Engineer: The target is a bacterial L,D-TPase catalytic domain-containing protein: MASANITLNARKNCPRAPHQGCWGSTAFGFLKFGSHTVPVTASGNRSYNMDVTLKASDCYLNKRSTEFNVDMPYAVGPIEWKTGVYVHQYPMMCSAGCIHLNPGDARAFHDWVKQNAPVRLIVKSTF

The starting binder is a nanobody, numbered sequentially along its chain: QVQLQESGGGLVQAGGSLRLSCAVSGSSFIILATDWYRQAPGKQRELVASLEIYGITNYADSVKGRFTITRDNAKNTVYLQMNSLKPEDTAVYYCHALVLILTEEPEIDDYWGQGTQVTVSS

The predicted pose of the binder on its target:
């Protein structure tokens, strides 16, 4: 089974982002998949501890989050079903919960998961 | 390893301008966020300006409208344009970066420059 890992191990005060309601911390980390290592951002106001098996059907060209009222291009998930948390393309800023990737990185991860499914994704924060 | 080197400080008359530069050098890294801090004698170090990877900026109230943080990604260099300088802006200015190190065991760490003196005469 192919695997990918997200480690979130740094936080920085988040500038207020009106559309995200972000006023606490931006979590910073990285995603390892295949031979790639790419930066991610997430919420610094919560911890992450997920271990999920992703299927090809968990990969979306675009997913509308009704919980966060936002489009999520190249979404992979959910990685936390109760809260609708996904890994997706978004500006690299703090979030309410989702994990953000730069545009090229998000597509690469989305396509890699779809091609290599089932994929085990482990997501952990040090905070 | 990653190193930060500030330049562009000096002596300037009140009302004048300076541009500080912070060159980030090293191998296999991605800059996640950059900041400028300053510390005047006898005072605590304070955040002056910040710039995240997306381009979101934040400024101390005392410098809003006068200072601008920018980044040249091709040169891995961060700038602080300081206009309408006041004697109260006199301080040592420090560049700070949050950096992802792309080794076999990736990590994120903070890096600081040595500081550059800015002196604004009345």
């Amino acid at each position: 089974m192919a695997s990918a890992n997200i480690t979130l191990n740094a936080r920085k005060n988040c500038p207020r982002a009106p559309h995200q309601g972000c006023w606490g911390s931006t979590a910073f980390g990285f995603l390892k998949f295949g031979s790639h290592t790419v930066p991610v951002t997430a919420s610094g106001n919560r911890s992450y501890n997920m271990d999920v098996t992703l299927k090809a059907s968990d990969c979306y060209l675009n997913k509308r989050s009704t919980e966060f009222n936002v489009d999520m291009p190249y979404a992979v998930g959910p990685i936390e079903w109760k809260t609708g948390v996904y890994v997706h393309q978004y500006p690299m800023m703090c979030s309410a919960g989702c994990i953000h990737l730069n545009p090229g990185d998000a597509r690469a991860f989305h396509d890699w998961v779809k091609q290599n499914a089932p994929v085990r994704l482990i997501v952990k924060s040090t905070f | 390893q990653v190193q930060l080197q500030e330049s562009g400080g000096g002596l300037v008359q009140a009302g004048g301008s300076l541009r500080l530069s912070c060159a980030v050098s090293g191998s296999s890294f991605i800059i996640l966020a950059t900041d400028w801090y300053r510390q005047a004698p006898g005072k605590q170090r304070e955040l002056v300006a910040s710039l995240e990877i997306y381009g979101i900026t934040n400024y101390a109230d005392s410098v809003k409208g006068r200072f601008t943080i920018t980044r040249d990604n091709a040169k891995n260099t961060v700038y602080l344009q300081m206009n309408s300088l006041k004697p109260e802006d006199t301080a040592v200015y420090y560049c700070h970066a949050l950096v992802l190190i792309l080794t076999e065991e990736p990590e994120i760490d903070d890096y600081w420059g040595q500081g550059t003196q800015v002196t604004v005469s009345s």

How does it sit?

Analyst: CDR3 lies across the target's strands around Phe28 and Phe30, CDR1 reaches target Lys12, Phe28 and Pro39, and CDR2 meets the target loops carrying Pro15 and Pro91 to Met93. All structures and binding effects here are computed, and would need experiments to confirm them.

Engineer: Binder Ile30 touches target Pro39, and binder Ile108 rests on target Ala10, Phe28 and Gly29. Is a candidate with I30L and I108E better, worse or tied?

Analyst: Predicted far worse, with no reliable binding pose. A charge on that nonpolar patch is a plausible cause, though the two mutations aren't separated.

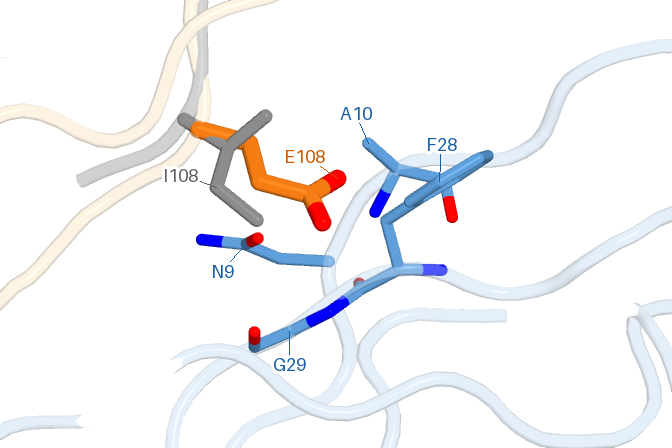
I108E is laid onto the parent's pose near target Asn9, Ala10, Phe28 and Gly29, with the old side chain gray, the new one orange and target residues blue. These views use one predicted model apiece and draw its polar contacts as dashes; a bond that most other predictions lack is treated as absent in the text.

Engineer: I30R changes the same contact with target Pro39, and T57F replaces a threonine that grazes target Pro15. True or false: this candidate would outperform the parent.

Analyst: False, it is predicted to underperform badly and finds no clear placement. Arginine may suit the nonpolar proline ring poorly, or phenylalanine may crowd CDR2.

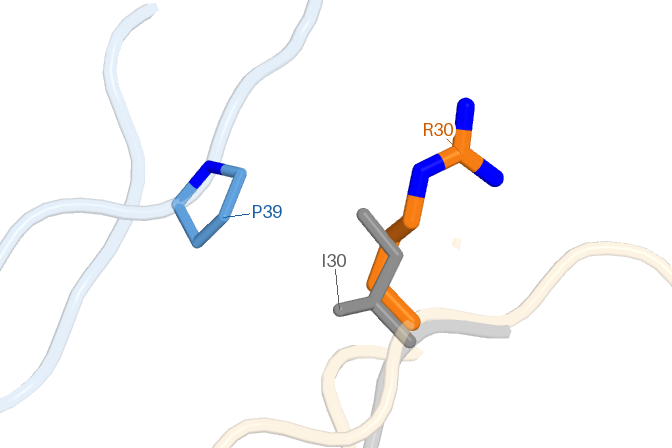
I30R is shown beside target Pro39.

Engineer: Binder Asp35 forms a salt bridge with target Lys12, while binder Ile108 covers the patch around target Phe28. What's the likely effect of D35Q with I108S?

Analyst: Likely a large loss in binding, with no convincing pose. Serine is probably too small and polar to cover that patch, and removing the aspartate's charge may contribute.

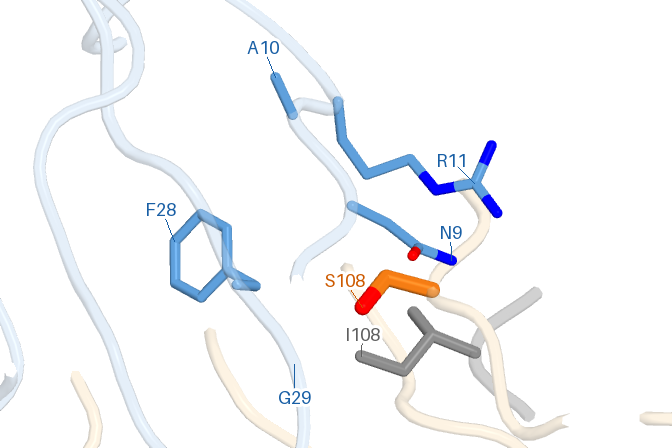
I108S is shown with target Asn9, Ala10, Arg11, Phe28 and Gly29.

Engineer: Binder Leu32 leans on target Phe28, and binder Ile56 on target Pro15 and Met93. Would L32R with I56S be affinity-maturing?

Analyst: No, predicted affinity erodes sharply, and the pose is uncertain. Both mutations trade a hydrophobic contact for a side chain that prefers water, so either could be responsible.

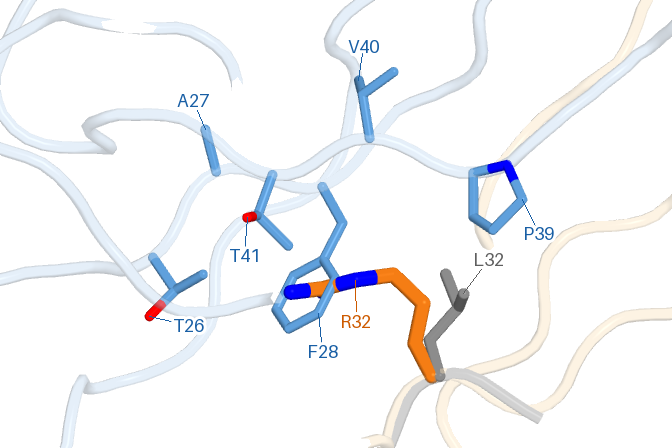
L32R is overlaid on the parent's pose near target Phe28, Pro39 and Thr41.

Engineer: Binder Ile53 touches target Met92, and binder Tyr54 touches target Pro91 and Met93. Would I53P with Y54D tighten or loosen the grip?

Analyst: Tighten it, by prediction, and this candidate becomes the parent. Binder Pro53 meets target Phe28 as well as Met92. Binder Asp54 forms a salt bridge with target Arg16 and lies against Pro91 and Met92, while binder Leu32 gains target Pro39. The charge pair and a stiffer loop may both help.

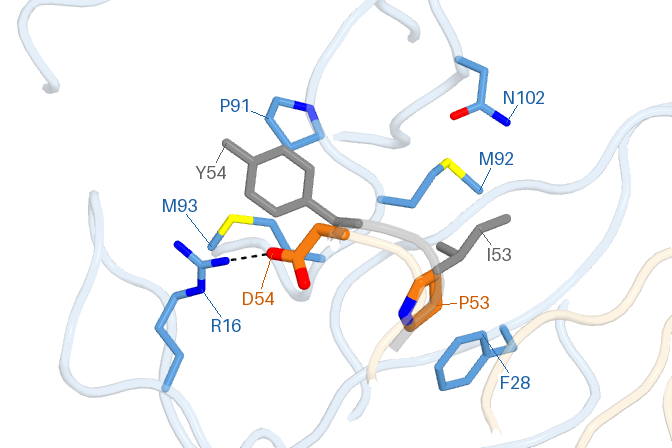
Y54D and I53P are shown among target Arg16, Phe28, Pro91, Met92 and Met93.

Engineer: I30F alone replaces the isoleucine on target Pro39. Better, worse or tie?

Analyst: Worse, as computed. Phenylalanine still touches target Pro39, so the contacts don't explain the loss. Isoleucine's compact, branched shape may simply fit better.

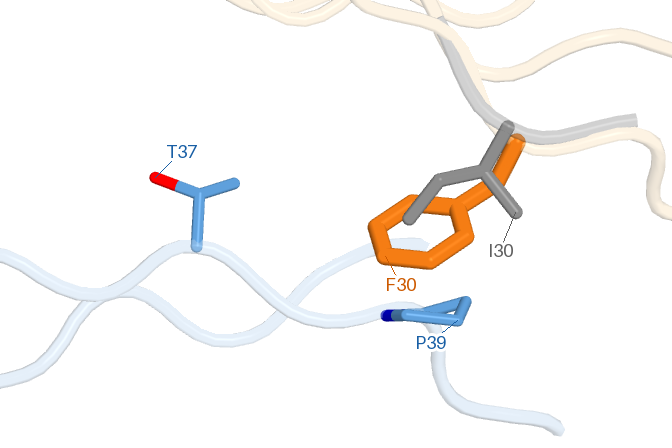
I30F is shown beside target Thr37 and Pro39.

Engineer: D54Y restores tyrosine in place of the aspartate paired with target Arg16, and E107T replaces a glutamate that skims target Asn9 and Phe30. True or false: together they would beat the parent.

Analyst: False, they are expected to underperform. Binder Tyr54 returns to target Pro91 and Met93 without the salt bridge, binder Thr107 makes no lasting contact, and binder Leu32 loses target Pro39. The missing charge pair is a likely cause.

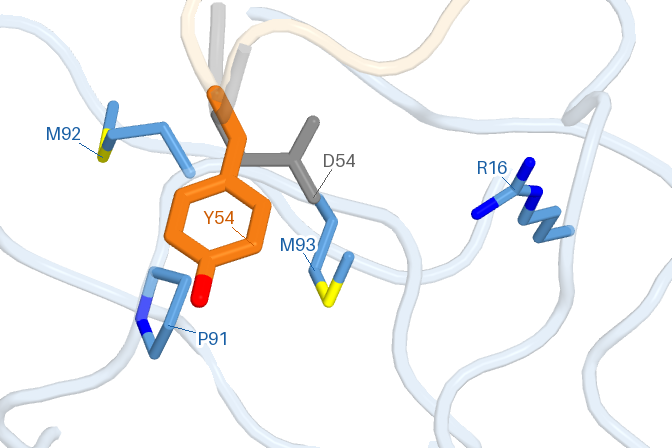
D54Y is shown with target Arg16, Pro91, Met92 and Met93.

Engineer: Binder Asp35 pairs with target Lys12, and binder Pro106 nestles against target Phe30, Lys32 and Thr37. What's the likely effect of D35S with P106K?

Analyst: Likely a steep loss in binding, without a dependable pose. The new lysine could repel target Lys32, while serine gives up the charge pairing with target Lys12.

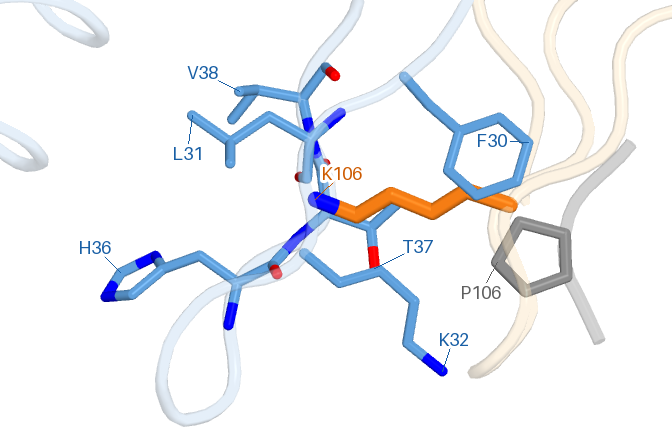
P106K is placed on the parent's pose near target Phe30, Lys32 and Thr37.

Engineer: Binder Leu32 contacts target Phe28 and Pro39, and binder Leu100 contacts target Phe30 and Pro39. Would L32M with L100P mature affinity?

Analyst: No, modelled affinity falls heavily, and no clear pose emerges. Proline removes a backbone NH and could distort CDR3. Methionine is a milder change, but its share is unknown.

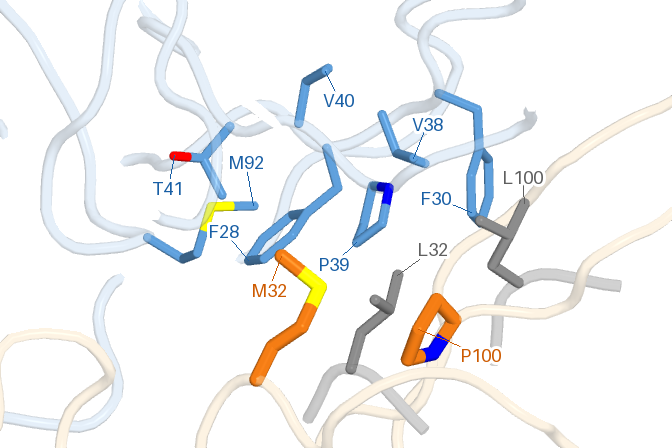
L32M and L100P are shown around target Phe28, Phe30 and Pro39.

Engineer: Take E107T alone, at the glutamate that only brushes target Asn9 and Phe30. Would the grip tighten or loosen?

Analyst: It is predicted to tighten, making this the parent. Binder Thr107 hydrogen-bonds to target Asn9, as does the backbone of binder Ile108. Binder Leu98 shifts from target Ala10 to Lys12. Threonine favors an extended backbone, which may align CDR3 with the target strand. This also points to D54Y as the liability in the earlier pairing.

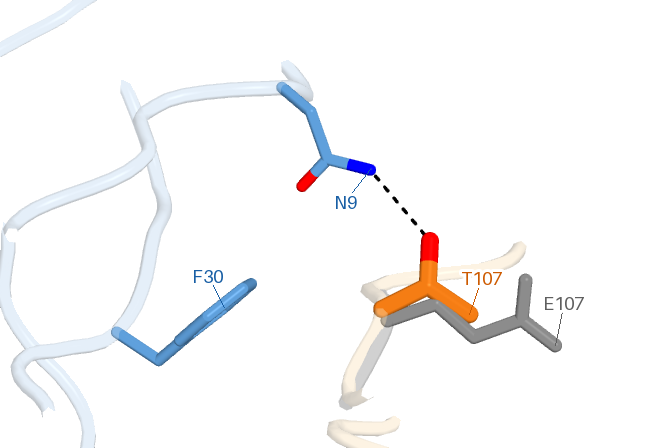
E107T is shown beside target Asn9 and Phe30.

Engineer: Binder Pro53 sits against target Phe28 and Met92. Binder Ile108 covers target Ala10, Phe28 and Gly29, with its backbone bonded to Asn9. How would you tag P53W with I108N: better, worse or tie?

Analyst: Much worse in the prediction, with no trustworthy pose. Tryptophan may be too bulky, and asparagine puts a polar group on a nonpolar surface.

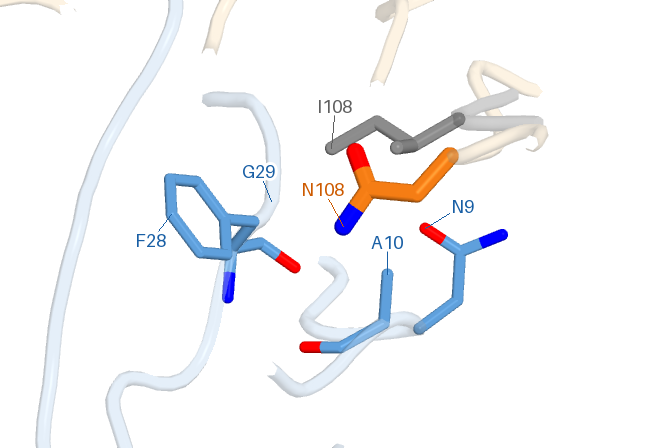
I108N is laid onto the parent's pose by target Asn9, Ala10, Phe28 and Gly29.

Engineer: Binder Asp54 bridges to target Arg16 beside Pro91 and Met92, and binder Leu102 touches target Thr37. True or false: D54E with L102M would outperform the parent.

Analyst: False, it is predicted to fall far short, and its placement is unresolved. Both mutations look conservative. Glutamate's extra carbon might misplace the charge, but there are no contacts to confirm that.

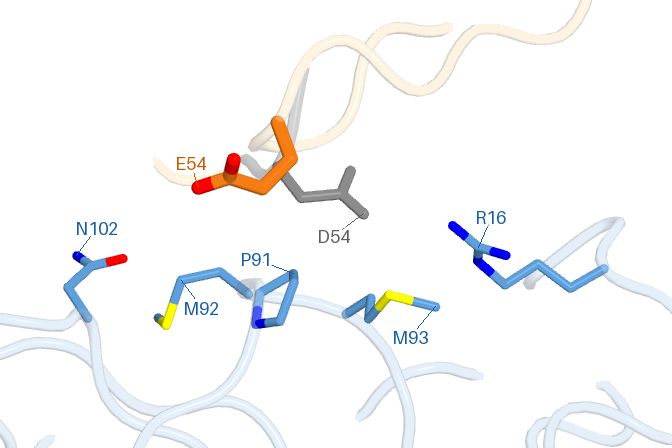
D54E is shown with target Arg16, Pro91, Met92 and Met93.

Engineer: What's the likely effect of L32N alone, replacing the leucine on target Phe28 and Pro39?

Analyst: Likely a major loss in binding, leaving no settled pose. Asparagine is close to leucine in size and shape, which suggests that these two target rings need a hydrophobic partner.

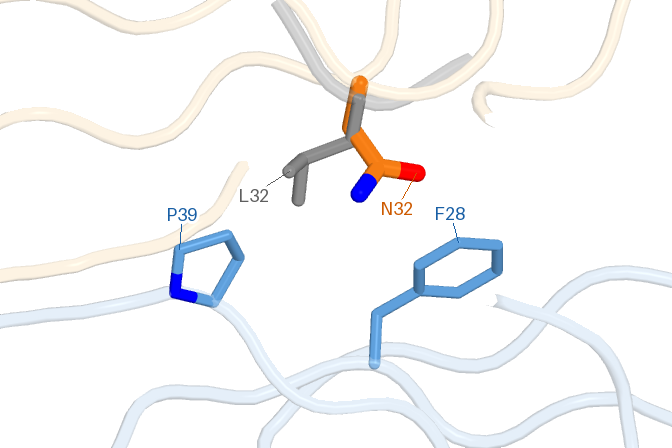
L32N is overlaid on the parent's pose beside target Phe28 and Pro39.

Engineer: In this parent, binder Ile56 touches target Arg16, and binder Pro106 touches target Phe30, Lys32 and Thr37. Would I56F with P106A count as affinity-maturing?

Analyst: Yes, predicted affinity improves, and both mutations carry forward. Binder Phe56 spans target Pro15, Arg16 and Gln20, while binder Ala106 keeps only target Phe30. The broader aromatic contact may drive the gain, though alanine could also relax CDR3.

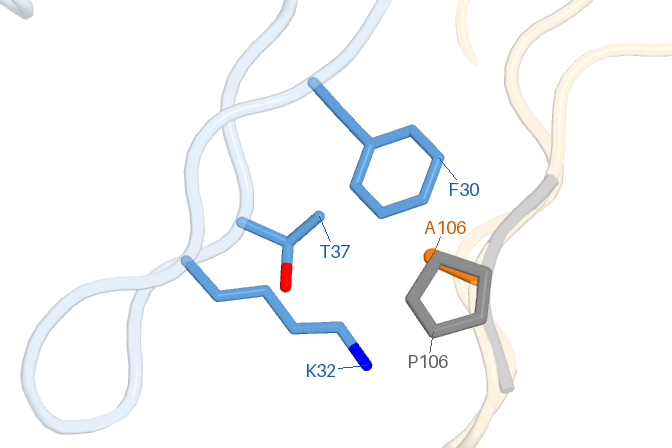
P106A is shown with target Phe30, Lys32 and Thr37.

Engineer: L32Q puts glutamine where leucine meets target Phe28 and Pro39. Would that tighten or loosen the grip?

Analyst: Loosen it greatly, as modelled, with no credible pose. A longer amide does no better than asparagine, again suggesting that polarity is the problem.

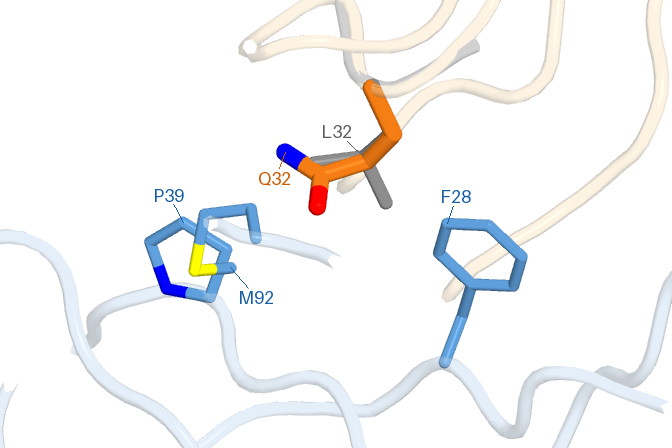
L32Q is placed on the parent's pose near target Phe28, Pro39 and Met92.

Engineer: Binder Asp35 has its salt bridge to target Lys12, while binder Thr103 has no consistent target contact. Is D35N with T103G better, worse or tied?

Analyst: About tied in the prediction, so the parent stays. Binder Asn35 only grazes target Lys12, and binder Gly103 gains a backbone hydrogen bond to target Lys32. The new bond may offset the lost bridge, or the bridge may matter little in this parent.

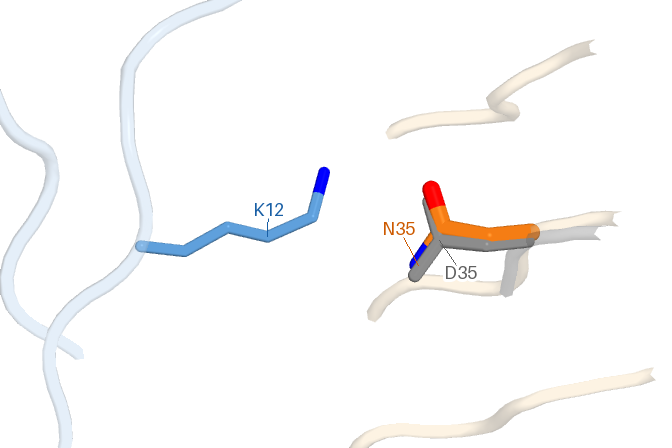
D35N is shown beside target Lys12.

Engineer: Binder Asp54 pairs with target Arg16, and binder Leu100 lies on target Phe30 and Pro39. True or false: D54E with L100Y would outperform the parent.

Analyst: False, it is expected to do far worse and has no reliable placement. Tyrosine may crowd the leucine's site. Both candidates containing D54E fare badly, but neither isolates it.

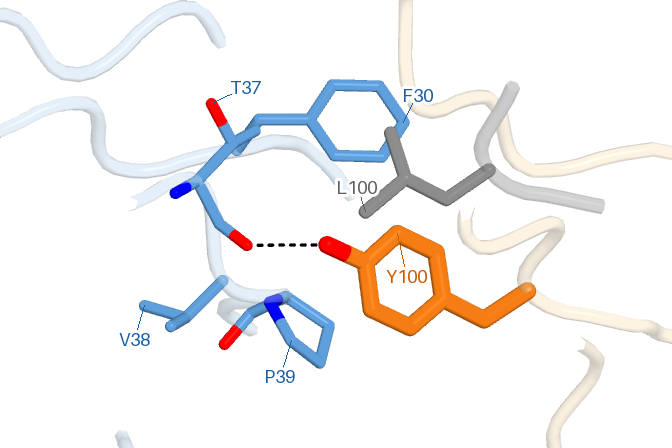
L100Y is shown among target Phe30, Thr37, Val38 and Pro39.

Engineer: Which design comes out best overall?

Analyst: The one carrying I53P, Y54D, I56F, P106A and E107T. It is predicted to bind far better than the start, with a confidently modelled interface: QVQLQESGGGLVQAGGSLRLSCAVSGSSFIILATDWYRQAPGKQRELVASLEPDGFTNYADSVKGRFTITRDNAKNTVYLQMNSLKPEDTAVYYCHALVLILTEEATIDDYWGQGTQVTVSS

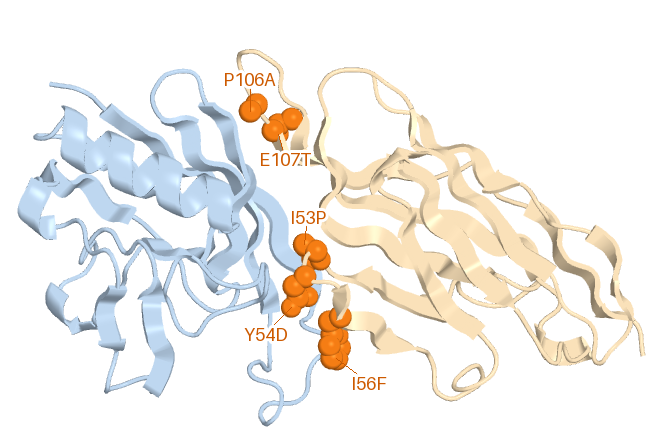
The final complex shows the target in pale blue and the binder in pale orange, with side chains that differ from the start as orange spheres.

Engineer: What does this target want from a binder?

Analyst: The predictions favor aliphatic side chains over target Ala10, Phe28, Phe30, Thr37 and Pro39, supplied by binder Ile30, Leu32, Leu98, Leu100, Leu102 and Ile108. The evidence is cleanest at binder positions 30 and 32, where single mutations lose ground.

Around that core, they favor acids facing the target's positive charges: binder Asp54 at target Arg16, and binder Asp35 and Glu52 at target Lys12, although Asp35 may be replaceable. Binder Thr107 adds a hydrogen bond to target Asn9, and the backbones of binder Glu104 and Ile108 bond to target Lys32 and Asn9, respectively. Binder Pro53, aromatic Phe56 and small Ala106 belong to favored pairs, so their individual worth is uncertain.

The predictions argue against polar residues at binder position 32, phenylalanine at 30 and probably tyrosine at 54. On the weaker evidence of paired mutations, they also disfavor polar residues at 108, proline or tyrosine at 100, lysine at 106 and the longer acid at 54.